The target is a head-tail connector protein from Fructobacillus. The site addressed by this nanobody is a largely helical surface with adjoining loops, rich in tyrosines and aliphatic side chains.

Target sequence: MLVSIDKLKLSLRIDSSADDTLLTGYSTAAESYIKNAIGYDYDDFYTEERVKPLFTTAVIALASSYYTFRTSLSLVQSYPVDVAVESIIGQLRGEYVLFEEAKNADKSK

Starting nanobody: QLQLVESGGGLVQAGGSMRLSCAASRNVEFELMGWHRQAPGKQRELVAKILGEIIDYADSVKGRFTISRDNTKNTVYLQMNSLKVEDTAVYYCAAPDFLKRKTYWGQGTQVTVSS

Here is the predicted structure of the unmutated complex.
């Protein structure tokens, strides 16, 4: 939902609306997967100026892989997402912990 | 580490029905899950996959097989109807992880369709 399918379509060089429902499904699934790996209790984390471009990059990369390999008859060949995406998730997971601690510290006072 | 355990295979007559289950060791609600099969002497092939609400089937099983998921049980199902002798294979549950470049596989369950 935070990532427009227009950006995903541009990345995949898609200029029609024929697959818009499918692309929305893949983008939504990718967002959910990545938020579940980082943290989902504080959605405003993903709108932070430093975070949003990194999150958007990761979502597009994963969703693009889902779409590109959607017709593959072998899941073994449906792979790789850029290894930089794992690094992005790792970085954001660390930053999320600090964001969450700041939110919880305010509640404890 | 994701662990997958298939069950439900066995012997069935052509035209019959069977349901396979794949129990996952953790929540897989947002993950790509699928069923593959490998007949003797053939390559392993994708049968069905599910990711969120997106479901896709191999042409050879469309209209006969249904993949589904129960997130409260961390379980993915394959309902197989109108079974044919050519559906005979070992069926594997799979979860490809695009980020880790790895596919998690179950041990497989044999499905044998007799004429």
């Amino acid at each position: 939902m935070l990532v427009s399918i227009d950006k995903l379509k541009l990345s995949l060089r898609i200029d029609s609306s024929a697959d818009d429902t499918l692309l929305t499904g893949y983008s939504t699934a990718a967002e959910s997967y990545i938020k579940n790996a980082i943290g989902y209790d504080y959605d405003d984390f993903y709108t932070e100026e430093r975070v949003k471009p990194l999150f958007t990059t990761a979502v597009i990369a994963l969703a693009s892989s889902y779409y590109t390999f959607r017709t593959s008859l072998s899941l073994v060949q449906s792979y790789p997402v850029d290894v930089a995406v794992e690094s992005i998730i790792g970085q954001l997971r660390g930053e999320y912990v600090l964001f969450e601690e700041a939110k919880n510290a305010d509640k404890s006072k | 580490q994701l662990q997958l355990v298939e069950s439900g295979g066995g012997l069935v007559q052509a035209g019959g029905s069977m349901r396979l289950s794949c129990a996952a060791s953790r929540n897989v609600e947002f993950e790509l899950m699928g069923w593959h099969r490998q007949a003797p002497g053939k390559q392993r092939e994708l049968v069905a996959k599910i990711l969120g609400e997106i479901i896709d089937y191999a042409d050879s099983v469309k209209g006969r097989f249904t993949i589904s998921r129960d997130n409260t049980k961390n379980t993915v199902y394959l309902q197989m109807n109108s079974l044919k002798v050519e559906d005979t294979a070992v069926y594997y549950c799979a979860a490809p992880d695009f980020l880790k470049r790895k596919t998690y596989w179950g041990q497989g369950t044999q499905v044998t369709v007799s004429s």

The structures and all effects on binding are a prediction model's presumably sensible estimates, and none has been measured. Numbering runs sequentially along each chain, with no antibody scheme. Each mutant is built on and compared with the incumbent, the best design so far, and all changes are in the binder.

The first mutant is E31D/D56Q. In CDR1, E31 rests against target Y33, while D56 in CDR2 only grazes target R70. The ranking hardly moves, so the starting design stays. D31 keeps the tyrosine contact and Q56 meets target T71, while contacts elsewhere are both gained and lost, perhaps cancelling out.

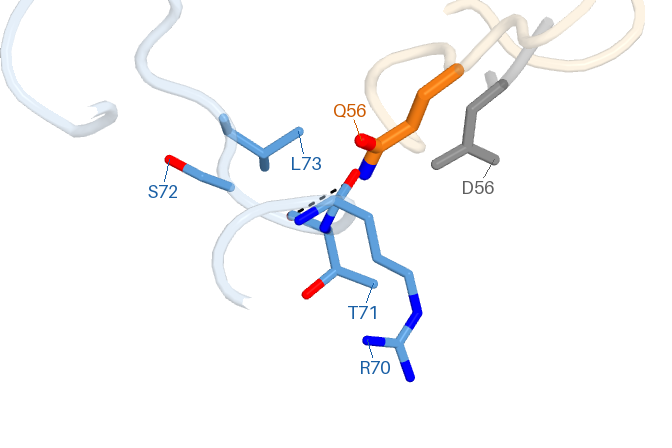
D56Q near target R70, T71 and S72, with the old side chain gray, the new one orange and target residues blue. These views use one predicted model apiece and draw its polar contacts as dashes; only those that persist from model to model count as bonds in the text.

In F30Y/E53S/I54V, F30 starts against target S32, Y33 and N36, I54 against target L22, G25 and Y26, and E53 without a stable partner. Predicted binding is essentially unchanged, and the incumbent remains. Y30 shifts to target A29 and S32, and V54 keeps the isoleucine's partners, suggesting that these conservative swaps are tolerated.

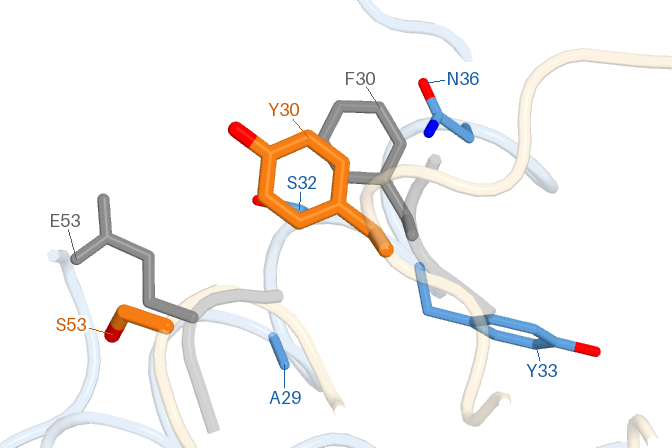
F30Y and E53S, shown with target A29, S32, Y33 and N36.

F30S/P96I/L99Y alters the same phenylalanine and two CDR3 residues: P96, which touches target L75, and L99, which touches target Y33 and V85. It ranks far lower. The binder cannot be placed reliably, so there are no contacts to explain the drop.

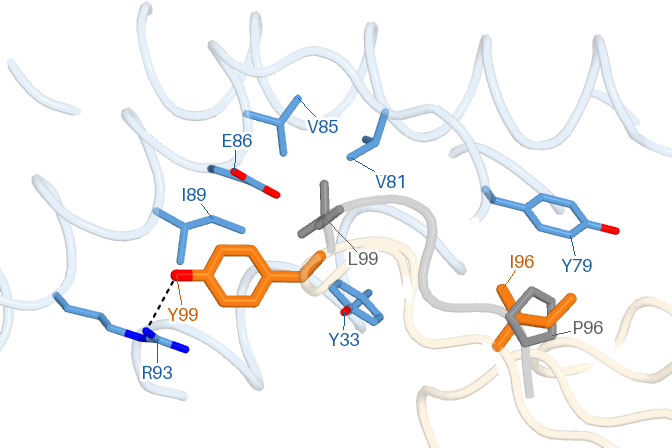
L99Y and P96I, with target residues including Y33, Y79 and V85.

F30M/P96V again replaces the ring beside target Y33 and the proline on target L75. The pair is expected to hurt binding badly, and again no dependable pose emerges. Both this mutant and the previous one put a β-branched residue at 96, which might distort CDR3, but both also remove the aromatic ring at 30.

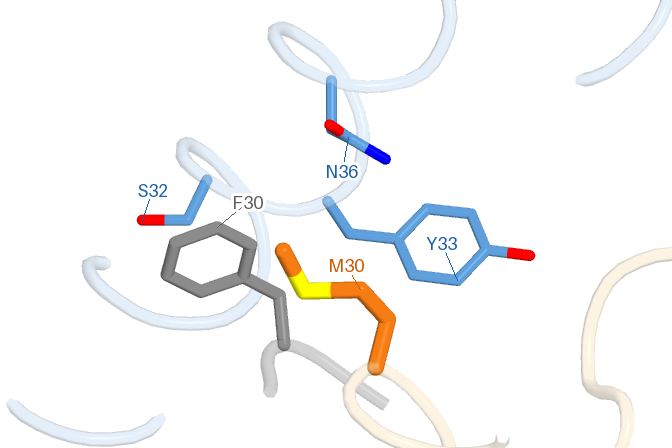
F30M beside target S32, Y33 and N36.

L99V/K102R shortens the leucine on target Y33 and V85 and replaces a CDR3 lysine that has no lasting contact. It is predicted to improve binding and becomes the incumbent. V99 keeps both partners and adds target L62 and E86, whereas R102 merely brushes target Y79. Binder D97 now lies against target Y33 and hydrogen-bonds to it. The smaller valine may let the loop sit closer, though the two changes are not separated.

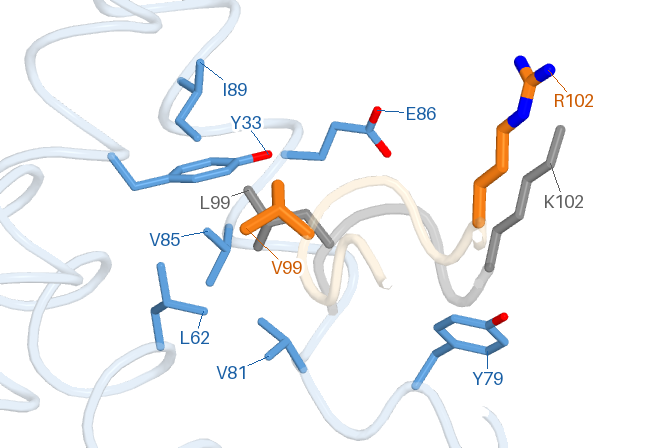
L99V and K102R, with target Y33, L62, Y79, V85 and E86.

F30Y/F98W enlarges two aromatics: F30, now touching only target S32, and F98 in CDR3, which lies among target S65, Y66, P80 and V81. This mutant ranks lower and is dropped. Y30 spreads over target T28, A29 and S32, and W98 sits against target Y33, L62 and Y66, hydrogen-bonding to both tyrosines. Binder D97 and V99 lose their hold on target Y33, which may outweigh the new bonds.

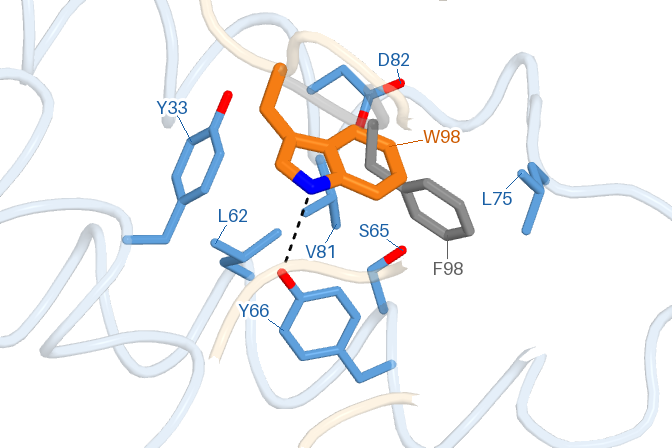
F98W among target Y33, L62, S65, Y66 and V81.

K49L/D97Y replaces two hydrogen-bonding residues. K49 in CDR2 bonds to the backbone of target R70 and S72 and touches target L75, while D97 bonds to target Y33. Binding is predicted to be severely impaired. No trustworthy pose is available, but loss of these polar anchors is a plausible cause, since a leucine side chain cannot hydrogen-bond and tyrosine is much bulkier than aspartate.

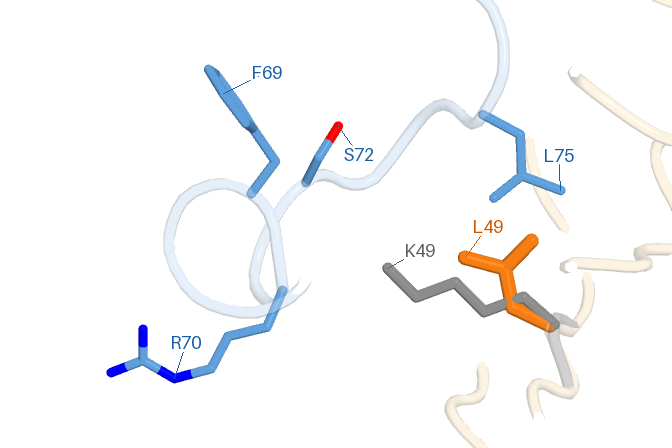
K49L laid onto the earlier design's pose, near target F69, R70, S72 and L75.

Next comes F30L/T103Q. F30 contacts target S32, and T103 in CDR3 hydrogen-bonds to target Y79 through both backbone and side chain. Affinity is expected to fall sharply. L30 still reaches target S32 and adds A29, but Q103 has no steady partner, and binder E31 and D97 no longer pack against target Y33. Weaker engagement of both tyrosines could account for the loss.

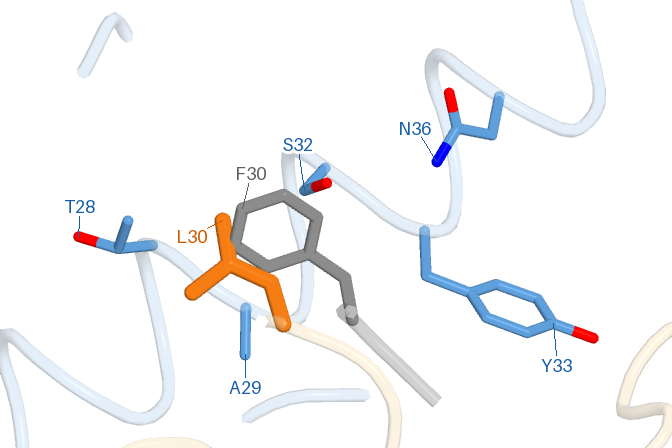
F30L beside target T28, A29, S32 and Y33.

I54V/V99L trims the isoleucine on target L22, G25 and Y26 and restores leucine where valine contacts target Y33, L62, V85 and E86. It ranks below the incumbent. The pose shifts, V54 loses target L22, L99 loses target L62, and the bond from D97 to target Y33 disappears. Because I54V was tolerated in an earlier combination, the leucine is the likelier cause.

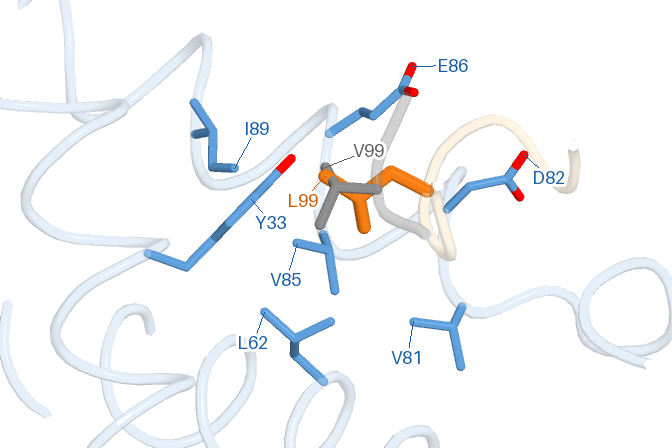
V99L among target Y33, L62, V85 and E86.

F30Y/E31L/F98W changes F30 on target S32, E31 on target Y33, and F98 among target S65, Y66, P80 and V81. The combination is expected to enhance affinity and is carried forward. Y30 and L31 both lie against target Y33, and W98 keeps the phenylalanine's partners while adding target F69 and Y79. Only E31L distinguishes this mutant from the lower-ranked F30Y/F98W, so it makes the difference in this background. Leucine probably suits the tyrosine ring better than a charged glutamate does, and may indirectly help the tryptophan settle among the target's aromatics.

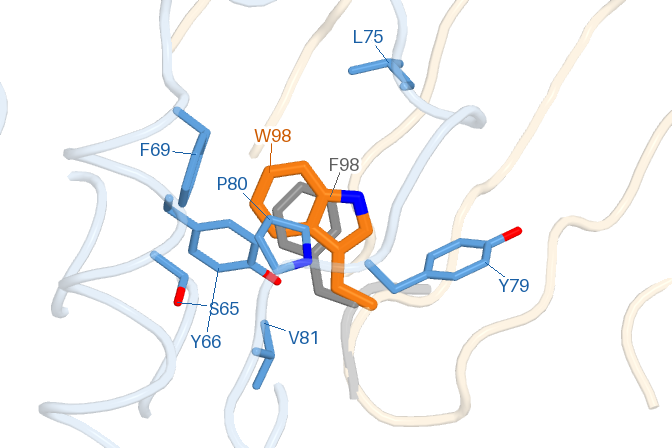
F98W among target S65, Y66, F69, Y79, P80 and V81.

W98F/V99L returns the tryptophan in that aromatic patch, and the valine by target L62 and V85, to their starting identities. The reversal is predicted to impair binding. F98 lacks the contacts with target S65, F69 and P80, and L99 touches only target Y33 and I89. A large ring followed by a compact side chain seems to fit this design better.

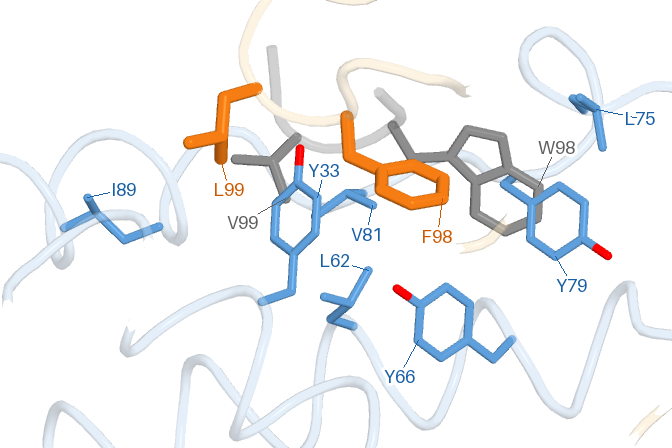
W98F and V99L, with target Y33, L62, Y66, Y79 and I89.

W98R/V99L replaces the same two residues, starting from the same contacts. It ranks far below the incumbent. R98 forms a salt bridge with target D82 and hydrogen bonds to target S65, Q77 and the S78 backbone, but leaves the aromatic patch, while L99 again misses target L62. The added polar bonds apparently cannot repay the lost nonpolar packing.

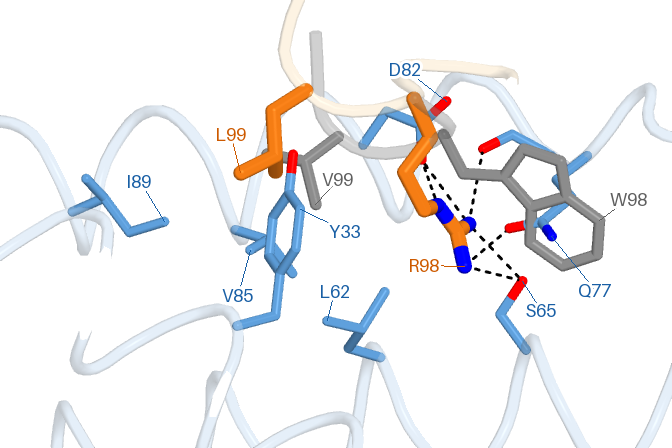
W98R and V99L, with target Y33, S65, Q77, S78 and D82.

In L32E/P96S, both old residues face target L75: L32 of CDR1 just reaches it, and P96 rests on it. This pair is expected to help, and it gives the new incumbent. S96 now contacts target V76, E32 skims that same valine, and framework W105 picks up target L75. A small, more flexible serine may let CDR3 adjust, although these modest shifts do not clearly explain the gain or assign it to either change.

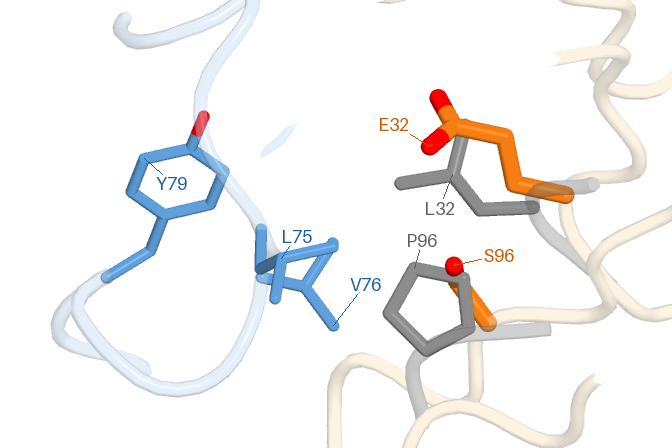
P96S and L32E near target L75, V76 and Y79.

N27T/V99H/T103L involves two light contacts, N27 with target N36 and T103 with target V76 and Q77, plus the valine seated among target Y33, L62, V85 and E86. A large reduction in affinity is predicted. T27 has no stable contact, L103 meets target L75 and Q77, and H99 lies by target Y33 and I89. The pose moves, and W98 loses target S65, Y66 and F69. Histidine may be too large and polar for the valine's niche, dislodging its neighbor too.

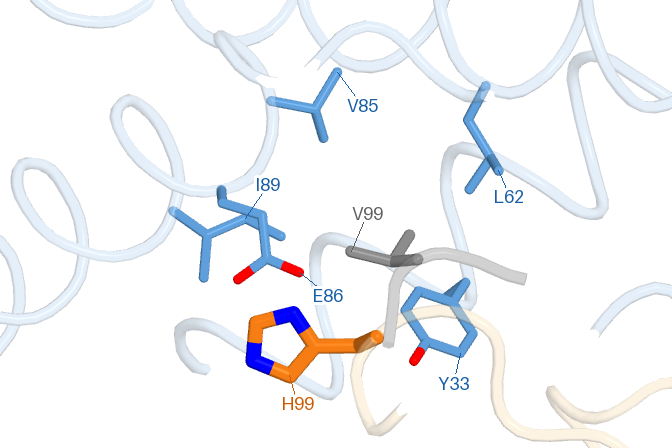
V99H among target Y33, L62, V85, E86 and I89.

K49R/S96N/D97P changes the lysine bonded to the backbone of target R70, the serine on target V76, and the aspartate bonded to target Y33. The mutant ranks much lower. R49 preserves the backbone bond and N96 bonds to target Q77, but P97 can only lean on the tyrosine. The missing bond and proline's constraint on the loop are possible causes, though neither is tested alone.

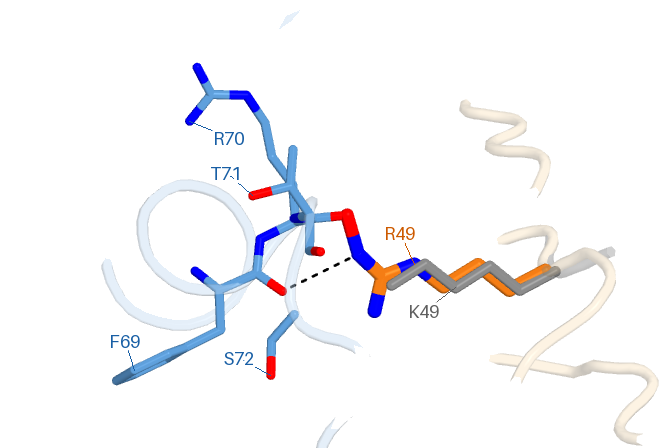
K49R beside target F69, R70, T71 and S72.

K49H/R101Y replaces two residues that hydrogen-bond to the target's backbone, K49 at target R70 and R101 of CDR3 at target V81. It is expected to hurt binding, so the incumbent stands. H49 scarcely reaches target R70, and Y101 lies along target S78, Y79 and P80. That packing seems not to make up for the lost bonds.

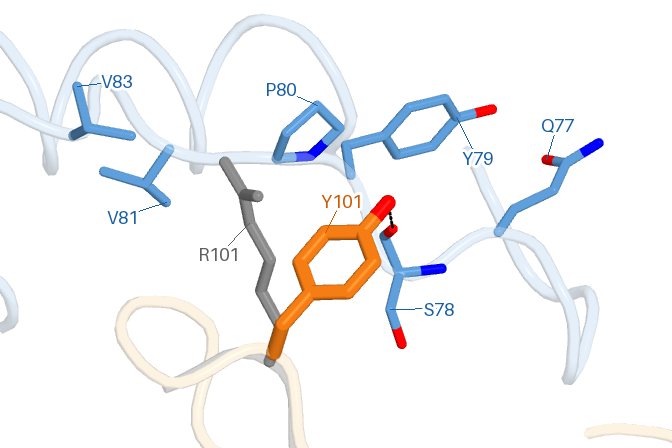
R101Y beside target S78, Y79, P80 and V81.

The best design overall is the incumbent produced by L32E/P96S. It carries F30Y/E31L/L32E/P96S/F98W/L99V/K102R, ranks far higher than the start, and has a confidently predicted interface.

Final nanobody: QLQLVESGGGLVQAGGSMRLSCAASRNVEYLEMGWHRQAPGKQRELVAKILGEIIDYADSVKGRFTISRDNTKNTVYLQMNSLKVEDTAVYYCAASDWVKRRTYWGQGTQVTVSS

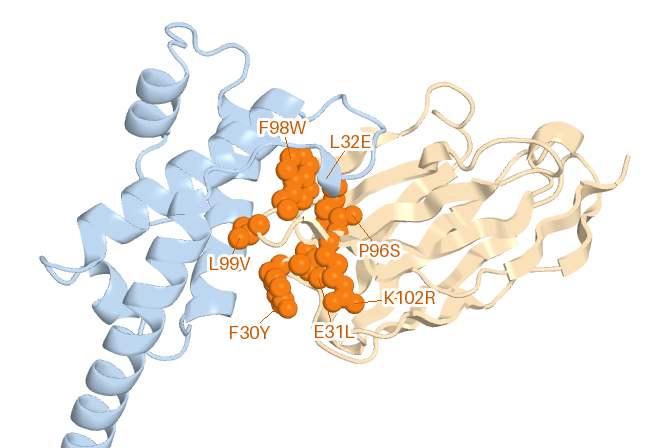
The whole final complex, with the target pale blue, the binder pale orange and side chains that differ from the start as orange spheres.

The predictions favor a binder that surrounds target Y33 and fills the aromatic patch formed by target Y66, F69 and Y79. CDR3 does much of this, with aspartate at 97 to hydrogen-bond to target Y33, tryptophan at 98 to cover the patch, and a compact valine at 99 to reach target L62 and V85. In CDR1 they favor an aromatic at 30 and leucine at 31, without which the Y30/W98 pair ranks lower. Around this core, binder L51 and I54 provide nonpolar packing near target Y26, framework L46 and W105 cover target L73 and L75, and binder K49 and R101 donate hydrogen bonds to the target's backbone.

The predictions disfavor larger residues at 99, arginine at 98, β-branched residues at 96 (where serine fits), loss of the ring at 30, and replacement of K49 or D97. These warnings come from changes made in combination, so each is a guide to the position and falls short of an isolated effect.